# Nanobody mutations against ribonuclease VapC

The target is ribonuclease VapC from Alphaproteobacteria.

Target sequence: MTSVVFDASAVLALVRDEPGADKVAPHVGRAAISAVNLQEVVKELLLSGLDEPTTRELLDELRLDVRAHDVAAAYAAAALHAQTRQYGRGLGDRSCLALAMQLGVPALTADREWKKVRVKNLKLEHIR

Starting nanobody, numbered sequentially along the chain: QVQLVESGGGLVQAGGSLRLSCAASGITFRLNIFAWYRQDPGKQRALVARISPDPSQRYDDSVKGRFTISRDNAKNTVHLQMNSLKPEDTAVYYCNAKDLLLGINYWGQGTQVTVSS

A model of the two together, with the target as the first chain:
């Protein structure tokens, strides 16, 4: 049963043991992630020097519920634009938030710029 | 059950090199941060080097450029290559694994490194 949605920063904080990793770890096996945010995680791991097979093996251990960014997700994320445009957030951030709202669970993030975000019916949990 | 077994310690002259190895079993190797700590008599263990799964590395300033930590996911081993050794590097060196999911730290029994003048 999904308890949270991870953005990319939460996953990276966990695998790098950054401040707040201890708040991400309890959700492993019970977290969803948008495929858009998964792309960001994979990119960062490849840039850090992992090859693709090793990256897949590492992320498989996290048992992420990866959700496609389909037509419904695209419309849901676009609908957040008016409420979030003043924060300068990109496609991935809105995809994460839209998924969290769709599932009725919090979005977990290490991104401090989200501390000021106010969106109706959205829960944000900051790991640091 | 988790075991971390260090090897490669010993006596070496200043300027020499040693390669420490840590064999890990009973853990999910990919989801652990590995580190080497060292302990001088009468002092607390101090971080020497650590390596994360991605595999970013961090070093104590006193060993930067001389020591290199590495991990081999296929063999479940962690290494510390210690070059240009100094008498002040003399210590017991411990392998440490931190399980990222459980938050538990595991420790080896330590291996003595002695650097003579």

All structures and binding outcomes here come from prediction rather than experiment.

## Variant 1: T28K and I33Y

Both mutations are in the nanobody's CDR1, where Thr28 rests against target Glu61 and Ile33 against target Asp17. Their predicted effect on binding is neutral, so the starting design remains the baseline.

Lys28 forms a salt bridge with Glu61, and Tyr33 keeps the Asp17 contact while hydrogen bonding to the backbone of target Leu14. Contacts shift elsewhere too, and losses at nanobody Arg30, Pro55 and Leu100 may cancel the gains.

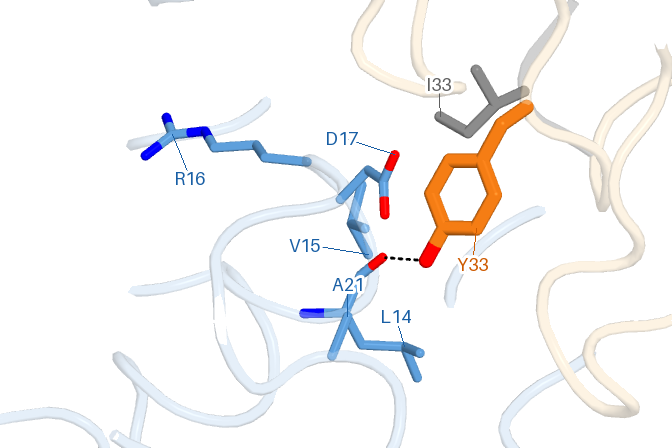
I33Y near target Leu14, Val15, Arg16 and Asp17, with the old side chain in gray, the new one in orange and target residues in blue. Throughout, dashed lines are the polar contacts of just the one model drawn; only those that persist from model to model count as bonds in the text.

## Variant 2: P53T and D54S

In CDR2, Pro53 touches target Leu58, while Asp54 contacts target Ser48 and forms a salt bridge with target Arg16. Due to these mutations, the predicted interaction is severely undermined, and both are dropped.

No reliable bound structure emerges. Losing the charge pair or the proline's rigidity could each be responsible.

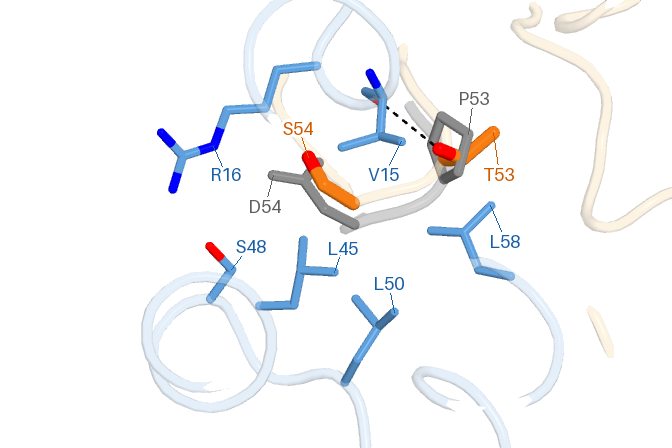
D54S and P53T with target Val15, Arg16, Ser48 and Leu58.

## Variant 3: L100I

Leu100 in CDR3 lies against target Leu14, Val15 and Asp17. L100I is likely an improvement, and it becomes the baseline.

Ile100 itself touches only Leu14, but nanobody Arg30 gains a salt bridge with target Glu61, and Pro53 and Asp54 reach target Val15 and Leu45, respectively. Isoleucine branches closer to the backbone than leucine does, and that shape may let the other loops settle better.

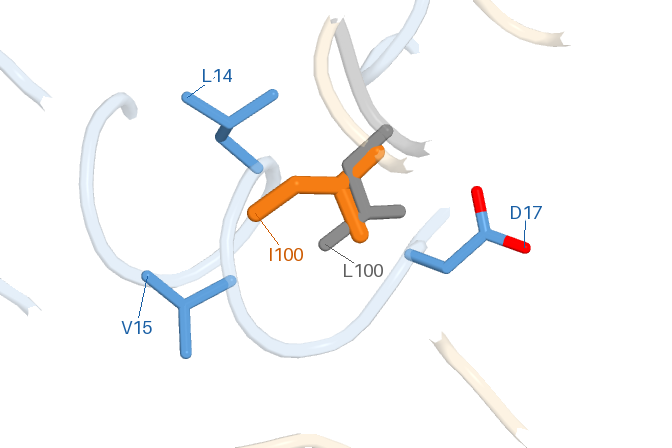
L100I beside target Leu14, Val15 and Asp17.

## Variant 4: L31P and K98L

Leu31 in CDR1 contacts target Glu61, and Lys98 in CDR3 makes a salt bridge with target Asp17. The computed effect on binding is strongly detrimental, so the baseline stands.

The placement of the nanobody becomes uncertain. Leucine cannot replace the charge pairing with Asp17, and proline may distort CDR1, but this variant cannot separate the two.

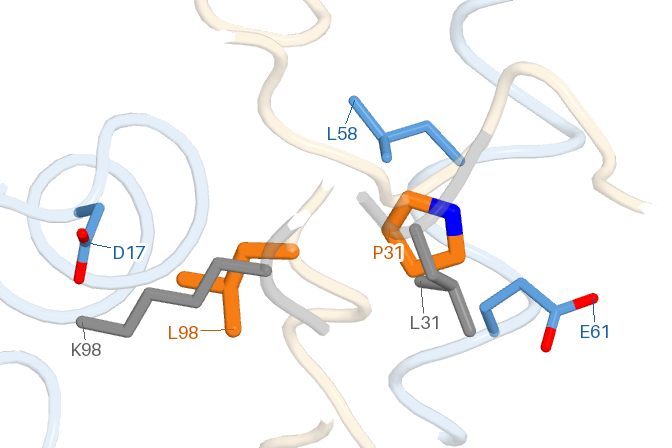
L31P and K98L with target Asp17, Leu58 and Glu61.

## Variant 5: R30Y and L31H

These CDR1 neighbors both touch target Glu61. Arg30 does so through a salt bridge and also leans on target Glu57. With the two mutations, the modelled interaction is badly weakened, and neither is kept.

Again there is no trustworthy complex to inspect. Two adjacent rings may fit poorly against this target helix.

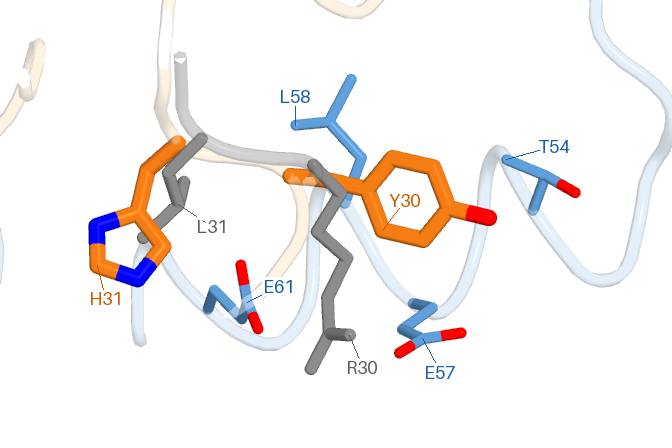
R30Y and L31H facing target Thr54, Glu57, Leu58 and Glu61.

## Variant 6: S52G and L101R

Ser52 in CDR2 only grazes target Val15 and Arg16, while Leu101 in CDR3 sits on target Val28. The pair is likely a setback and is not carried forward.

Gly52 just brushes Val15. Arg101 trades Val28 for a salt bridge with target Glu61, and nanobody Arg30 loses its own bridge to that residue. The arginines may be competing for one partner, so a hydrophobic contact is given up for little return.

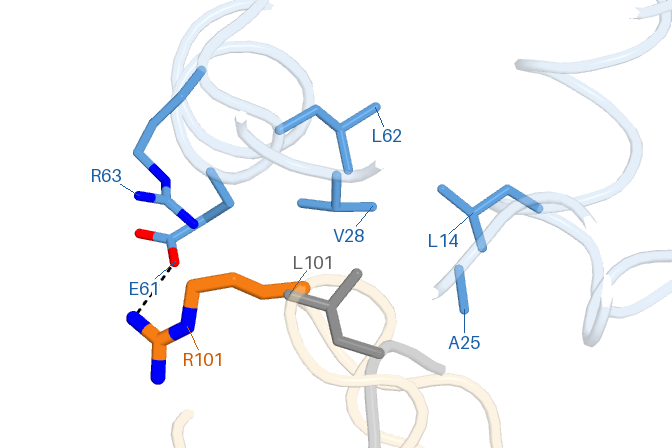
L101R among target Val28, Glu61, Leu62 and Arg63.

## Variant 7: L31F, S52A, P53L and D54Q

Nanobody Leu31 touches target Glu61, Ser52 skims target Val15 and Arg16, and Pro53 meets target Val15 and Leu58. Asp54 contacts target Val15 and Leu45, with a salt bridge to Arg16 and a hydrogen bond to Ser48. The predicted effect of the four mutations is highly unfavorable, and all are discarded.

The binding mode cannot be assigned with confidence. As in variant 2, both the proline and the negative charge are gone, which makes them suspects without singling out either.

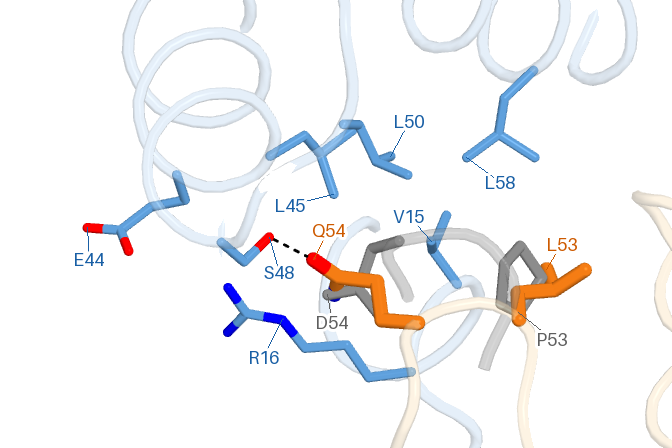
D54Q and P53L near target Val15, Arg16, Leu45, Ser48 and Leu58.

## Variant 8: R30I and L101I

Nanobody Arg30 lies across target Glu57 and Glu61, forming a salt bridge with the latter, and Leu101 touches target Val28. Due to these mutations, the predicted interaction is greatly reinforced. This is the new baseline.

Ile30 nestles against target Thr54, Glu57 and Leu58, Ile101 keeps Val28, and nanobody Thr28 picks up Glu61. Covering the nonpolar part of this helix may be worth more than an exposed salt bridge, which has to compete with water. Either isoleucine could contribute, though.

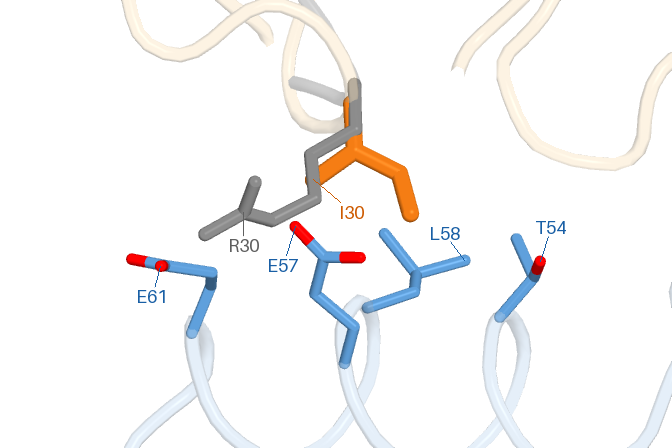
R30I against target Thr54, Glu57, Leu58 and Glu61.

## Variant 9: S52D and P53T

In CDR2, Ser52 now rests on target Arg16, and Pro53 on target Val15 and Leu58. These mutations are likely a major setback, leaving the baseline unchanged.

Asp52 hardly reaches Arg16 despite their opposite charges, and nanobody Asp54 loses its packing there. Thr53 hydrogen bonds to the Val15 backbone but gives up Leu58. The loop seems to lose a close fit that one hydrogen bond cannot replace.

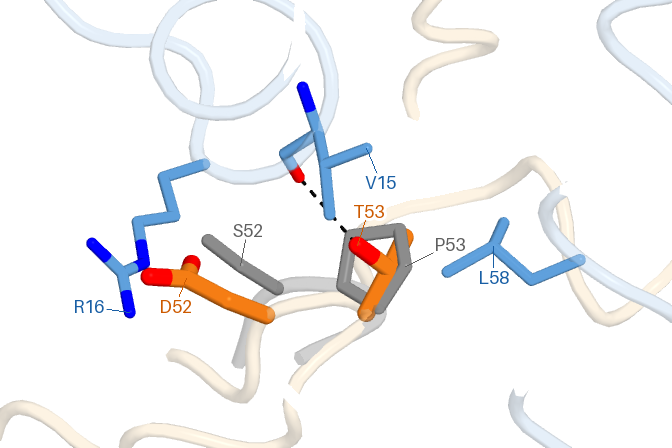
P53T and S52D beside target Val15, Arg16 and Leu58.

## Variant 10: I30L

Ile30 in CDR1 contacts target Thr54, Glu57 and Leu58. The effect of I30L on predicted binding is neutral, and isoleucine stays.

Leu30 touches the same three residues. This patch appears to accept an aliphatic side chain of this size with either branching pattern.

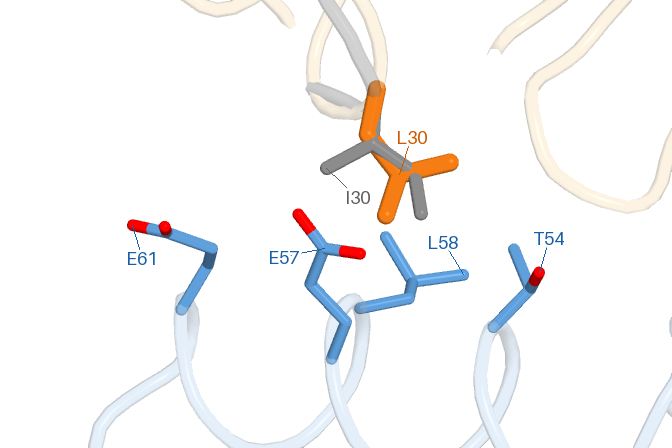
I30L alongside target Thr54, Glu57 and Leu58.

## Variant 11: I101W

Ile101 in CDR3 sits on target Val28. Due to I101W, the modelled interaction is undermined, so the mutation is dropped.

Trp101 keeps Val28 and extends to target Gly29 and Arg63, but nanobody Lys98 loses its salt bridge with target Asp17. Accommodating the large ring may shift CDR3, costing more than the extra contact is worth.

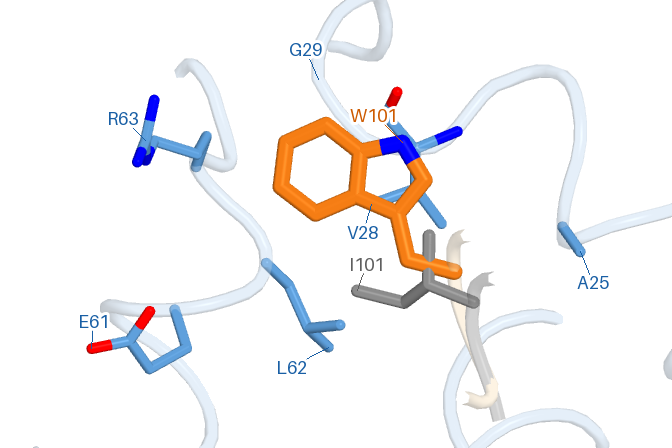
I101W with target Val28, Gly29, Leu62 and Arg63.

## Variant 12: I33F and I101L

Nanobody Ile33 contacts target Asp17, and Ile101 contacts target Val28. The combination is likely a large step backward, and the baseline holds.

Phe33 spreads over target Val15, Arg16 and Asp17, while Leu101 stays on Val28. The contacts do not explain the drop. Bulk at position 33 is not a sufficient answer, since tyrosine is tolerated there in variant 1.

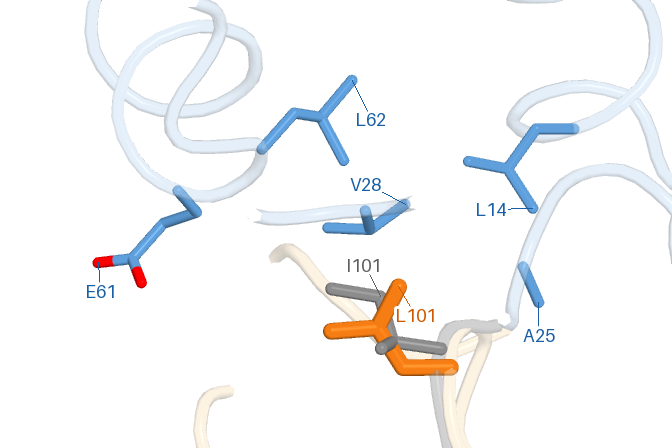
I101L near target Leu14, Ala25, Val28 and Leu62.

## Variant 13: I100M and I101F

In CDR3, Ile100 touches target Leu14 and Ile101 touches target Val28. The computed effect on binding is detrimental, and both isoleucines are retained.

Met100 keeps Leu14, and Phe101 adds target Leu62 to its Val28 contact, but nanobody Thr28 comes away from target Glu61. This resembles the tryptophan case, where a larger side chain accompanies a loss elsewhere, although the flexible methionine may share the blame.

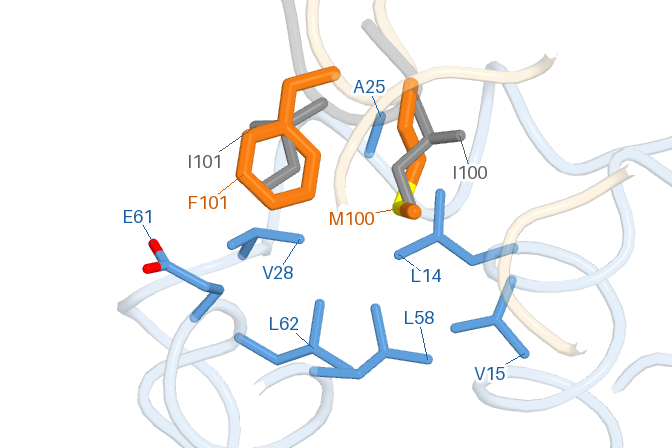
I101F and I100M among target Leu14, Val15, Val28 and Leu62.

## Variant 14: I33V and K98R

Both nanobody residues meet target Asp17, Ile33 through packing and Lys98 through a salt bridge. With these mutations, the predicted interaction is reinforced, and both join the baseline.

Val33 and Arg98 preserve those roles, and nanobody Asp54 gains a backbone-to-backbone hydrogen bond with target Val15. Arginine's flat guanidinium group may suit the carboxylate better, or the smaller valine may allow a closer approach.

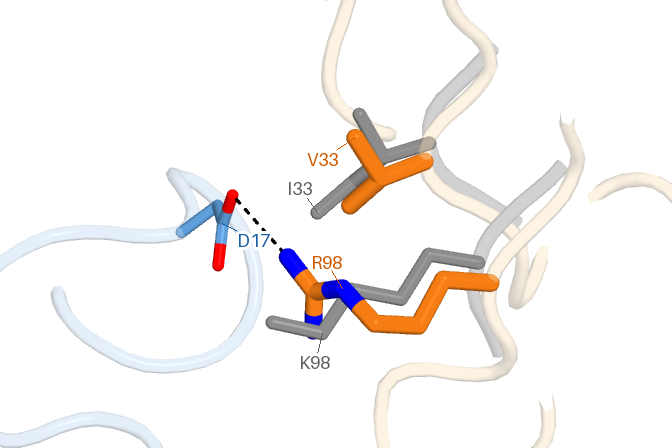
I33V and K98R around target Asp17.

## Variant 15: T28S and L31I

Thr28 and Leu31 in CDR1 both lean on target Glu61. The pair is likely a wash and is not adopted.

Ser28 replaces packing with a hydrogen bond to Glu61, and Ile31 makes the same contact as leucine. This part of the interface seems tolerant of conservative changes.

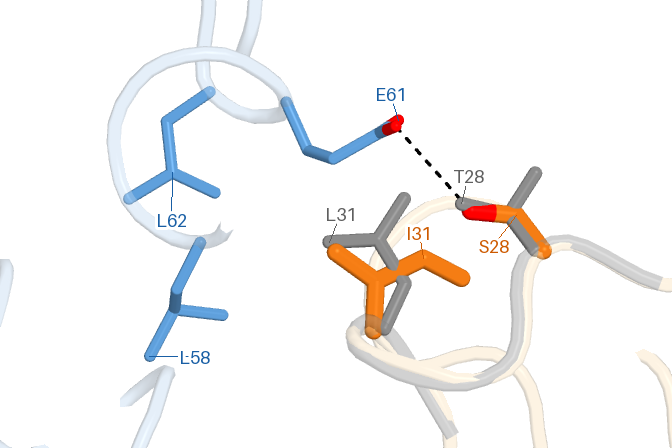
L31I and T28S near target Leu58, Glu61 and Leu62.

## Variant 16: L31I, N32S, D54E and P55G

In CDR1, Leu31 touches target Glu61 and Asn32 has no stable target contact. In CDR2, Asp54 engages target Val15 and Arg16, and Pro55 rests on target Ser48 and Leu50. The predicted effect on binding is favorable, so all four mutations enter the baseline.

Glu54 keeps the Arg16 salt bridge and Val15 backbone bond, and it also reaches target Leu45 and hydrogen bonds to Ser48. Nanobody Ser52 gains a hydrogen bond to the Val15 backbone, though Ile30 loses target Thr54. Ile31 stays on Glu61, while Ser32 and Gly55 make no lasting contact. Glutamate's extra reach, perhaps helped by a flexible glycine next door, is a plausible explanation, but no variant tests it alone.

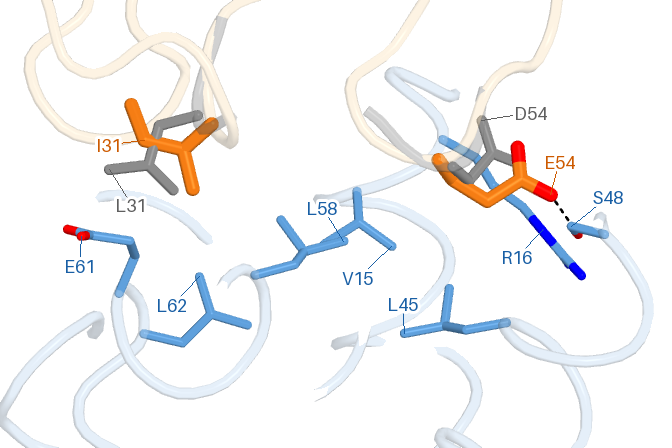
D54E and L31I with target Val15, Arg16, Leu45, Ser48 and Glu61.

## Variant 17: S52G and I100L

Nanobody Ser52 hydrogen bonds to the backbone of target Val15 and touches target Arg16, while Ile100 contacts target Leu14 and Val15. Due to these mutations, the predicted interaction is sharply undermined, and neither is kept.

Gly52 makes no stable contact, and nanobody Glu54 loses both its backbone bond and its packing with Val15. Leu100 adds target Asp17, but it also reverses the favorable change in variant 3. Losing the serine hydroxyl probably loosens CDR2 on top of that.

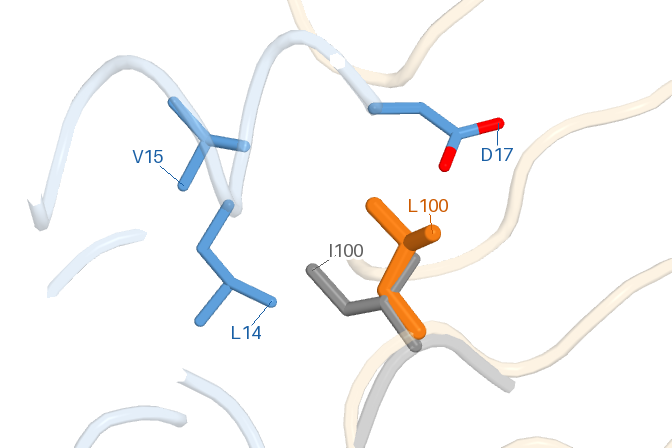
I100L next to target Leu14, Val15 and Asp17.

## What this target wants from a binder

The best design is variant 16, which has a confidently modelled interface and is predicted to bind far better than the start. It carries R30I, L31I, N32S, I33V, D54E, P55G, K98R, L100I and L101I.

Final sequence: QVQLVESGGGLVQAGGSLRLSCAASGITFIISVFAWYRQDPGKQRALVARISPEGSQRYDDSVKGRFTISRDNAKNTVHLQMNSLKPEDTAVYYCNARDIILGINYWGQGTQVTVSS

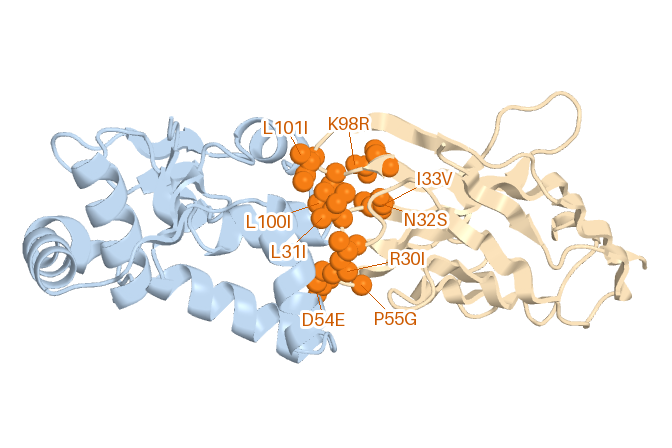
The whole final complex, with the target in pale blue, the nanobody in pale orange and side chains that differ from the start as orange spheres.

The predictions favor a polar grip centered on target Val15, Arg16 and Asp17. Nanobody Arg50 and Arg98 pair with Asp17, with Val33 alongside. An acidic residue at position 54, glutamate in the best design, pairs with Arg16, and both it and Ser52 hydrogen bond to the Val15 backbone.

Around that center, they favor medium-sized aliphatic side chains: isoleucine or leucine at position 30 against target Glu57 and Leu58, isoleucine at 100 against Leu14 and Val15, and isoleucine at 101 against Val28. Nanobody positions 28 and 31 rest on target Glu61 and accept conservative swaps.

The predictions argue against aromatic residues or arginine at position 101, proline or rings at 31, replacing Ser52 or Pro53, and removing the charge at 54 or 98. Apart from I101W, those warnings come from combined mutations, so the individual blame is uncertain. Extra contacts or a new salt bridge are not enough on their own, and they often come at the expense of contacts elsewhere.